User: Which surface of this bacterial carboxymuconolactone decarboxylase does the nanobody cover?

Target: MDNERFERGCKKLSEVDGQVGEEVVAPLGDLGKYIVEFAFGDIYSREGLSLREREIATIAMLASRSGVEPQLRVHIKAGFNVGLSKEEIEEIIIQTVPYSGFPTAINALNVLKEF

Starting nanobody: EVQLVESGGGLVQPGGSLRLSCAASGFTFGLFDFIHWVRRAPGKGEELVARINPLFDITYYADSVKGRFTISADISKNTAYLQMNSLRVEDTAVYYCARLRGFGADGLDPSGLEHWGQGTLVTVSS

Modelled complex:
């Protein structure tokens, strides 16, 4: 259904971080529409994991990559919105070290310190 | 203060056309703004007619109006429109414009809509 994915995505995104929707996603044109429909309408709307669990996974993945600090900031804020504490987000970052190493974890920790 | 003001209603013969306007103030159309047209016929409950997300032009129409009505928006004028063609006597109703932030109204249920306007009367009769 051409409307269903978008509307489901808007609902899910507003539950995760409505301010990010307005400030970050809305200005992206078609890319923003794809984020709403696919990331939130399809993926975040799946059964099996809570929004809290999905943000844990998302923060871990972003913390393990370089060059995505703006997206990590967005998802740290989303993590607070869905009930993660700063201490829990630090634990998520530490969890990445055995698999992604210290440099990306140090960079992610520095981003978390901005909060 | 969010306000929606409807205009463009009137008396028209069956088969005729009208264009309704919904002028918004107090907010600009954003990602989560869904603008709805809802109608209330005499002795009937509220019926969702159409809705739009103006930013991405995502639309929905009730089956009773598909092919005859077109919802649109002009972001620069902060206004939504309902073009009503091939009007029938059963389209006679007070037409309201309403807003829901976050997502569109669920299907045929206008509950949860916010910031309703005062309505504009459309009468279709011979």
């Amino acid at each position: 259904m051409d409307n269903e994915r978008f509307e489901r995505g808007c609902k899910k995104l507003s539950e995760v971080d409505g301010q990010v929707g307005e400030e970050v996603v809305a200005p992206l044109g078609d890319l923003g529409k794809y984020i709403v429909e696919f990331a939130f309408g399809d993926i975040y709307s799946r059964e099996g994991l809570s929004l809290r669990e999905r943000e844990i996974a998302t923060i871990a993945m972003l913390a393990s990559r370089s060059g995505v600090e703006p997206q990590l900031r967005v998802h740290i804020k989303a993590g607070f919105n869905v009930g993660l504490s700063k201490e829990e987000i630090e634990e998520i970052i530490i969890q990445t070290v055995p698999y992604s190493g210290f440099p990306t974890a140090i960079n992610a920790l520095n981003v978390l310190k901005e909060f | 203060e969010v306000q929606l003001v409807e205009s463009g209603g009137g008396l028209v013969q069956p088969g005729g056309s009208l264009r309704l306007s919904c002028a918004a103030s107090g907010f600009t159309f954003g990602l989560f703004d869904f603008i709805h047209w809802v109608r209330r016929a005499p002795g009937k409950g509220e019926e969702l007619v159409a809705r739009i997300n103006p930013l991405f032009d995502i639309t929905y129409y009730a089956d009773s109006v598909k092919g005859r009505f077109t919802i649109s928006a002009d972001i620069s004028k902060n206004t939504a429109y309902l073009q009503m063609n091939s009007l029938r006597v059963e389209d006679t109703a007070v037409y309201y414009c309403a807003r829901l932030r976050g997502f569109g109204a669920d299907g045929l249920d206008p509950s949860g809509l916010e910031h309703w306007g005062q309505g504009t009367l459309v009468t279709v009769s011979s």

Advisor: A mostly helical patch from target Asn3 to Val36, mixing hydrophobic Phe6 and Cys10 with acidic Glu7 and Glu22. Numbering is sequential along each chain. All structures and binding effects here are computed estimates awaiting experimental confirmation. Each candidate is compared with its parent, the best design so far.

User: What's the binding verdict on F32N?

Advisor: Unfavorable: weaker predicted binding. Binder Phe32, in CDR1, lies against target Cys10, Leu13, Ser14, Gly18, Gly21 and Glu22. Asparagine yields no reliable pose, perhaps being too small and polar to cover that surface.

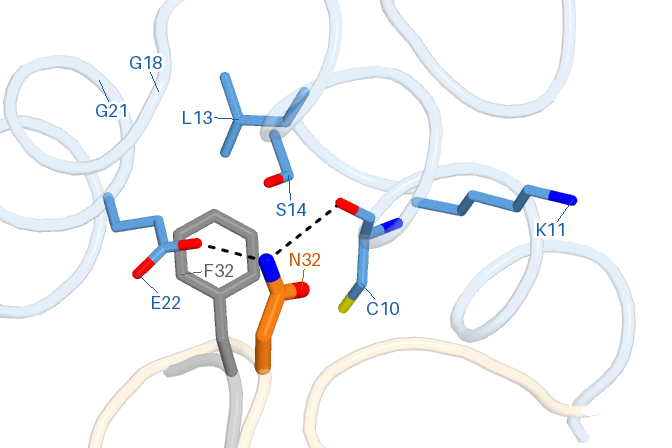
F32N (old side chain gray, new orange) beside target Cys10, Lys11, Leu13, Ser14, Gly18, Gly21 and Glu22 (blue). The close-ups each come from a single predicted structure, whose polar contacts are dashed; only those that persist from model to model count as bonds in the text.

User: Does F32K bind less well than the parent?

Advisor: Yes, less well, the predictions say. Its placement is also uncertain. Lysine offers length, but a flexible, charged chain probably replaces a flat ring poorly.

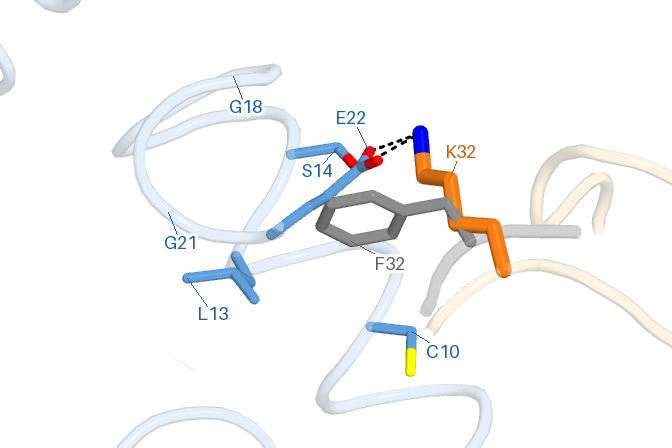
F32K beside target Cys10, Leu13, Ser14 and Glu22.

User: True or false: F56E/R101I binds less tightly.

Advisor: True, far less tightly as modelled. Binder Phe56, in CDR2, touches target Phe6 and Lys33, while Arg101, in CDR3, forms a salt bridge with target Glu22. Losing either ring or charge could matter, but no dependable pose emerges.

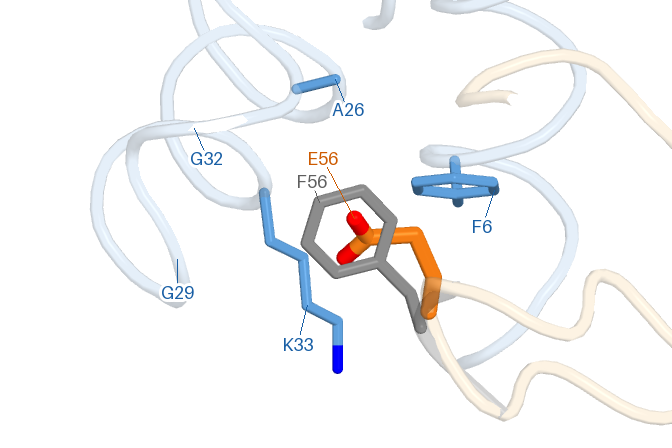
F56E, overlaid on the parent's pose, near target Phe6 and Lys33.

User: What's the effect of I58V?

Advisor: Positive, by prediction, making this the parent. The smaller CDR2 residue still touches target Asn3 and Phe6. Binder Leu31 loses target Val25, and binder Thr59 its backbone hydrogen bond to target Asn3. However, binder Asp33 no longer sits near target Glu22, which may ease repulsion.

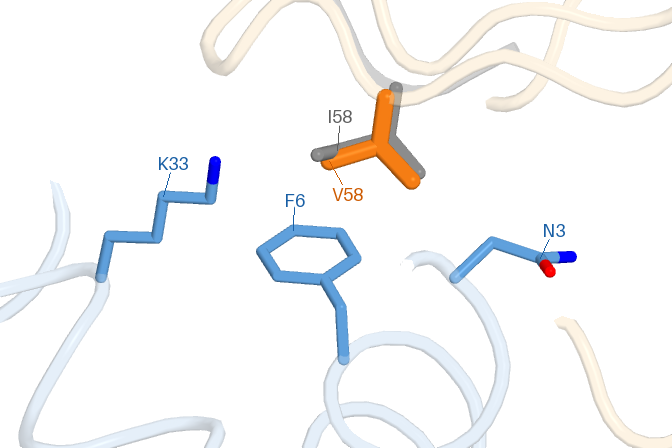
I58V beside target Asn3, Phe6 and Lys33.

User: Is binding enhanced by G102V/P110L?

Advisor: Yes, predicted binding is enhanced, and both CDR3 substitutions carry forward. Val102 meets target Cys10 and Lys11, where glycine made no lasting contact. Binder Gly104 gains a backbone hydrogen bond to target Ser14, and binder Leu108 reaches target Glu7. Neither residue at position 110 holds a contact, so valine is the likelier contributor, though it isn't tested alone.

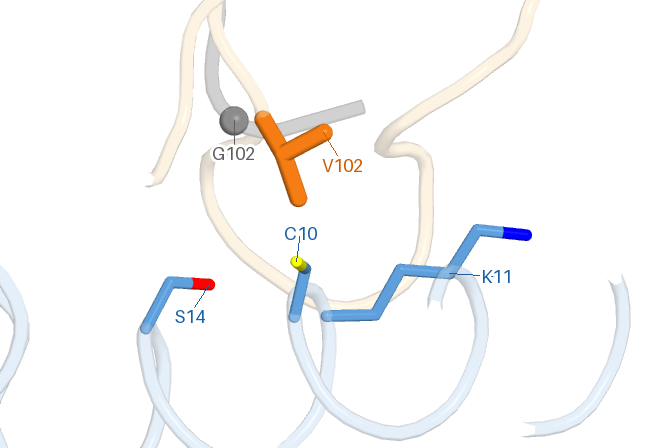
G102V beside target Cys10, Lys11 and Ser14.

User: What does F32H/A105S do to affinity?

Advisor: It lowers predicted affinity. Of phenylalanine's partners, the smaller, more polar histidine keeps only target Cys10. In CDR3, Ala105's backbone hydrogen bond to target Glu15 gives way to serine grazing target Lys11. Either change could be responsible.

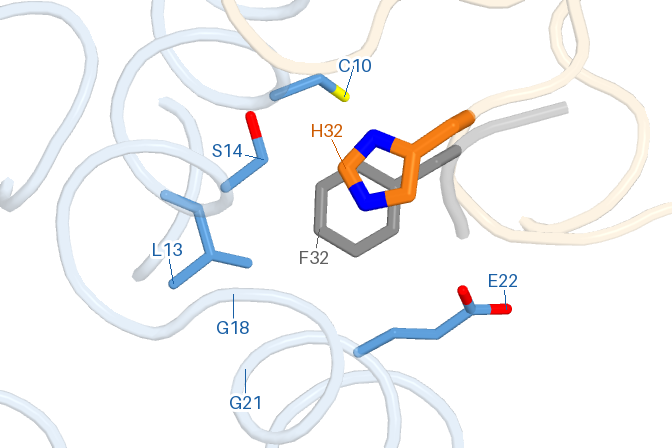
F32H beside target Cys10, Leu13, Ser14 and Glu22.

User: What's the verdict on F32V/F56D?

Advisor: Unfavorable: much weaker computed binding, with no trustworthy pose. Two binder rings disappear together, including Phe56, which in this parent spans target Phe6, Ala26, Gly29, Gly32 and Lys33. Short replacements probably leave both patches poorly covered.

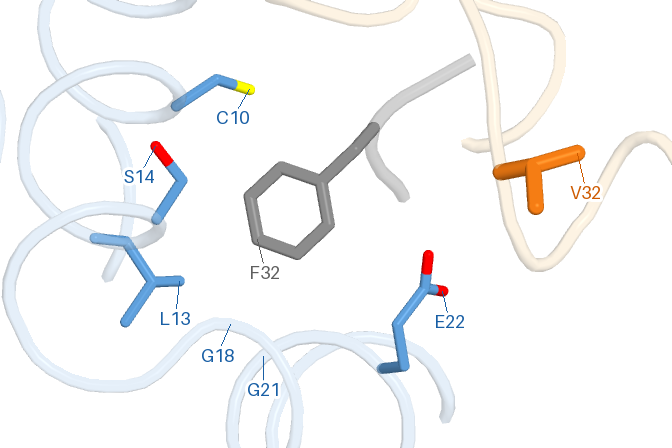
F32V, overlaid on the parent's pose, near target Cys10, Leu13, Ser14 and Glu22.

User: Does F34V bind less well?

Advisor: Yes, it is expected to. Phe34, in CDR1, rests against target Phe6, Glu7 and Cys10, whereas valine makes no stable contact. Hydrophobicity without reach seems insufficient.

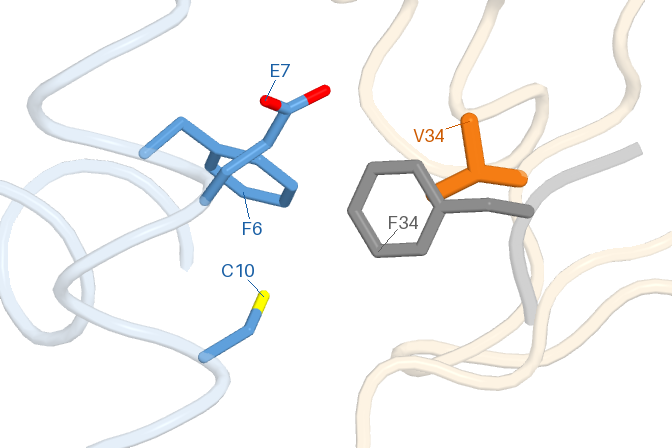
F34V beside target Phe6, Glu7 and Cys10.

User: True or false: F34S/R101Y binds less tightly.

Advisor: True, according to the predictions. Serine loses the ring's packing, and tyrosine replaces the salt bridge to target Glu22 with a hydrogen bond. CDR3 contacts with target Glu7, Cys10 and Ser14 also vanish. Each substitution's share is unresolved.

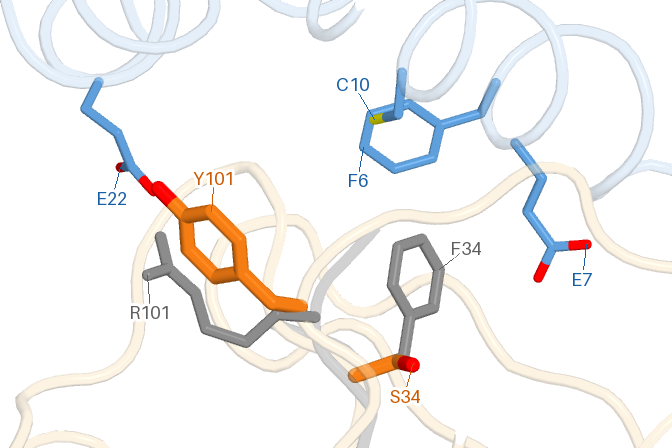
F34S/R101Y beside target Phe6, Glu7, Cys10 and Glu22.

User: What's the effect of F32Y/F103L?

Advisor: Positive, as computed, so this becomes the parent. Binder Tyr32 gives up target Cys10 and Gly21 but keeps the other packing and hydrogen-bonds to the target backbone at Ser14, Gly18 and Glu22. Binder Leu103 settles against target Ser14 and Gly18, where phenylalanine only brushed Ser14. A hydroxyl-bearing ring plausibly suits this accessible backbone, although either substitution may supply the gain.

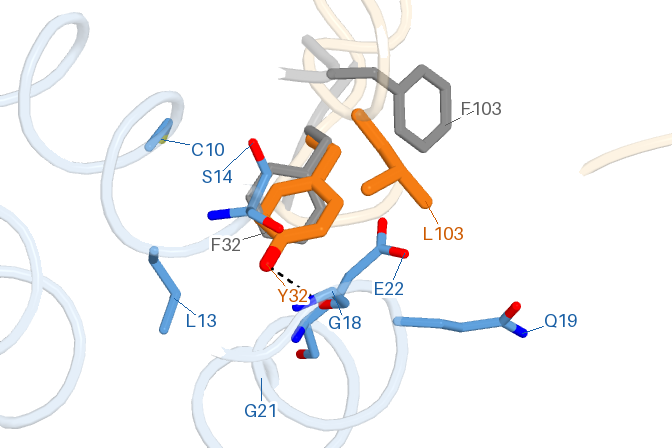
F32Y/F103L beside target Leu13, Ser14, Gly18 and Glu22.

User: Does Y32N/V102N enhance binding?

Advisor: No, modelled binding is greatly diminished. Binder Asn32 touches target Cys10 and hydrogen-bonds to Ser14 and Glu22, but lacks the ring's broad packing. Binder Asn102 merely skims target Lys11 and Ser14. Polar contacts apparently cannot repay the lost coverage.

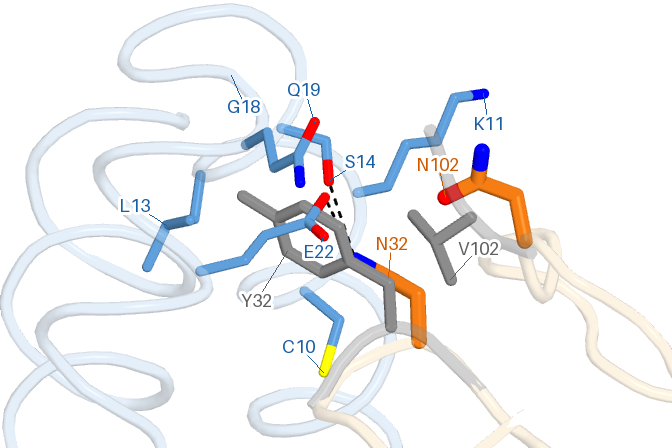
Y32N/V102N beside target Cys10, Lys11, Ser14 and Glu22.

User: What does Y32H do to affinity?

Advisor: It sharply lowers expected affinity. Histidine touches target Cys10 and Glu22 without tyrosine's hydrogen bonds, and binder Leu103 loses target Ser14 and Gly18. An aromatic ring alone appears insufficient.

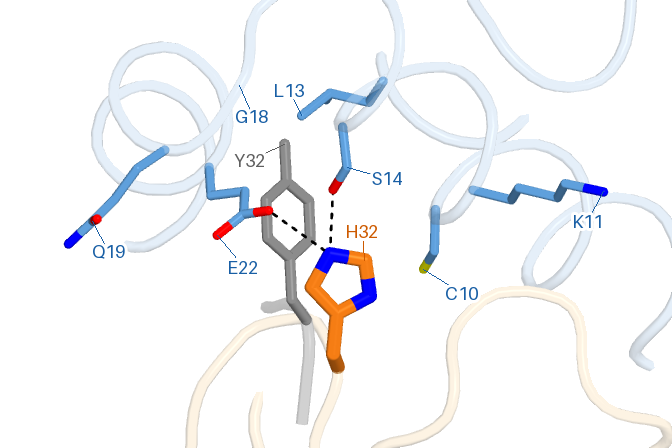
Y32H beside target Cys10, Ser14, Gly18 and Glu22.

User: What's the verdict on R51A/A105T?

Advisor: Unfavorable: far weaker predicted binding. Binder Arg51, in CDR2, forms a salt bridge with target Glu7, and binder Ala105 has a backbone hydrogen bond to target Lys11 in this parent. Neither replacement maintains contact. The missing charge pair is a plausible cause, but threonine may contribute.

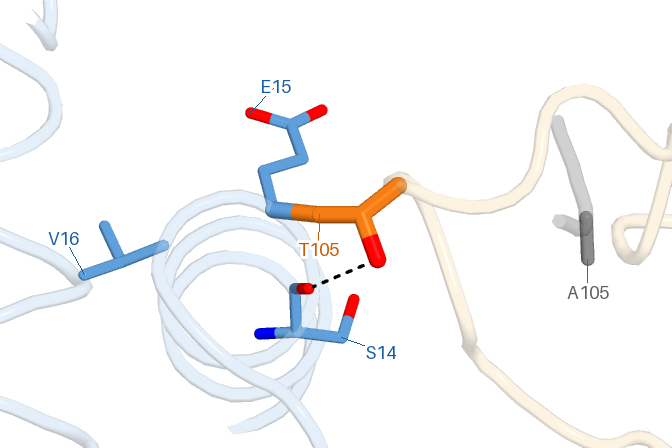
A105T, with the parent overlaid on the new pose, near target Ser14, Glu15 and Val16.

User: Does G30P/F34V bind less well than the parent?

Advisor: Yes, far less well by prediction, and it cannot be placed reliably. Binder Gly30 only grazes target Glu22, but proline might strain CDR1. That could compound the loss of Phe34, already unfavorable alone in an earlier parent.

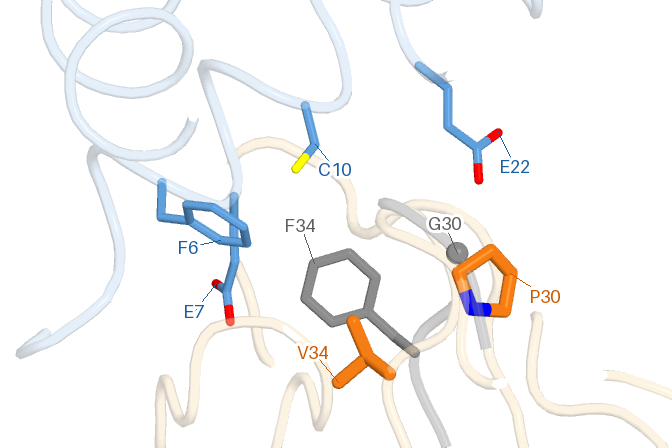
G30P/F34V beside target Phe6, Glu7, Cys10 and Glu22.

User: True or false: V58L binds less tightly.

Advisor: True, and the computed drop is large. Both side chains touch target Asn3 and Phe6, so those contacts don't explain it. Leucine may shift the fit: binder Tyr32 loses a hydrogen bond to target Glu22, while binder Phe34 and Phe56 lose target Cys10 and Gly29, respectively.

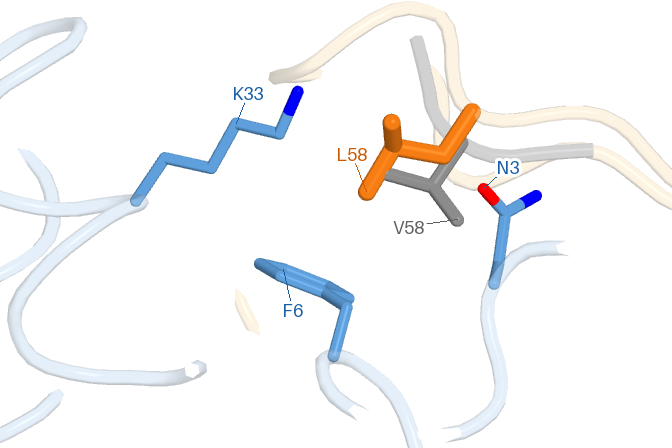
V58L beside target Asn3, Phe6 and Lys33.

User: And the effect of L108H?

Advisor: Negative, as modelled. Leu108, in CDR3, lies against target Glu7, probably along its carbon chain, while histidine hardly touches it. Binder Tyr32 also loses hydrogen bonds to target Ser14 and Glu22, suggesting a wider disturbance.

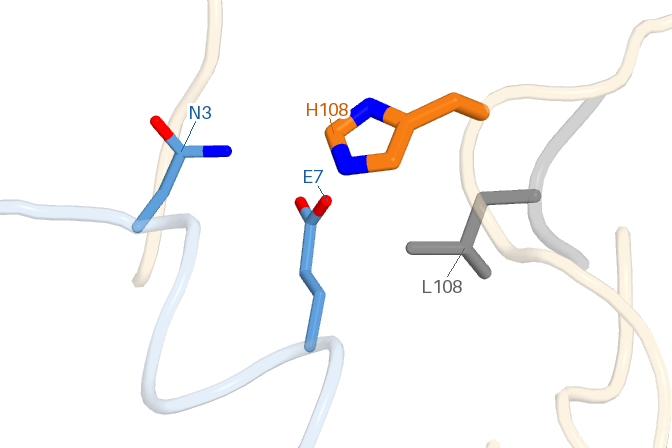
L108H beside target Asn3 and Glu7.

User: Is binding enhanced by F34K?

Advisor: No, predicted binding is greatly diminished. Lysine could in principle pair with target Glu7, but no convincing pose appears. Its charge probably suits neighboring Phe6 and Cys10 much less than the ring does.

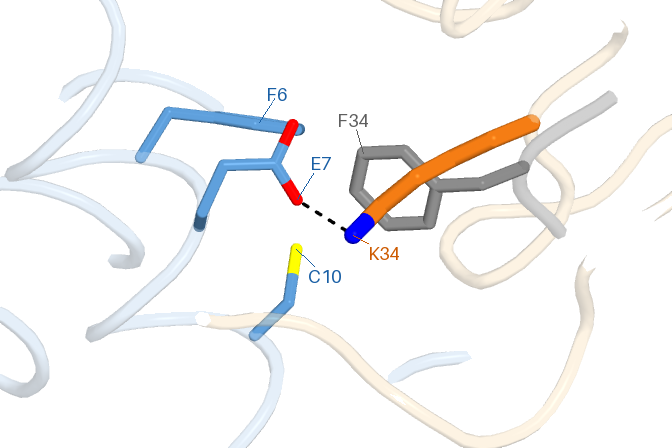
F34K beside target Phe6, Glu7 and Cys10.

User: Which candidate ranks highest overall?

Advisor: The one carrying F32Y/I58V/G102V/F103L/P110L. It is predicted to bind far better than the start, with a confidently modelled interface.

Its sequence: EVQLVESGGGLVQPGGSLRLSCAASGFTFGLYDFIHWVRRAPGKGEELVARINPLFDVTYYADSVKGRFTISADISKNTAYLQMNSLRVEDTAVYYCARLRVLGADGLDLSGLEHWGQGTLVTVSS

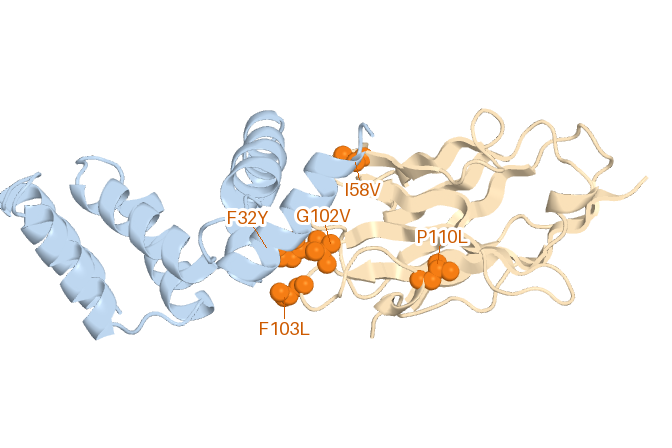
The whole complex, target pale blue and binder pale orange, with side chains differing from the start as orange spheres.

User: What does this target want from a binder?

Advisor: The predictions favor large aromatic rings on the binder: Tyr32 against the target backbone around Ser14, Gly18 and Glu22, Phe34 over target Phe6 and Cys10, and Phe56 by target Phe6 and Lys33. Around them, they favor aliphatic binder residues: Val58, Val102, Leu103 and Leu108. Binder Arg51 and Arg101 complement target Glu7 and Glu22. Support for positions 51, 56, 101, 102 and 103 is less direct, since they change only in paired substitutions.

They disfavor asparagine, histidine or lysine at binder position 32, small or charged replacements at 34, and histidine at 108. At 58, shape seems decisive: valine outranks isoleucine, and leucine fares much worse than valine.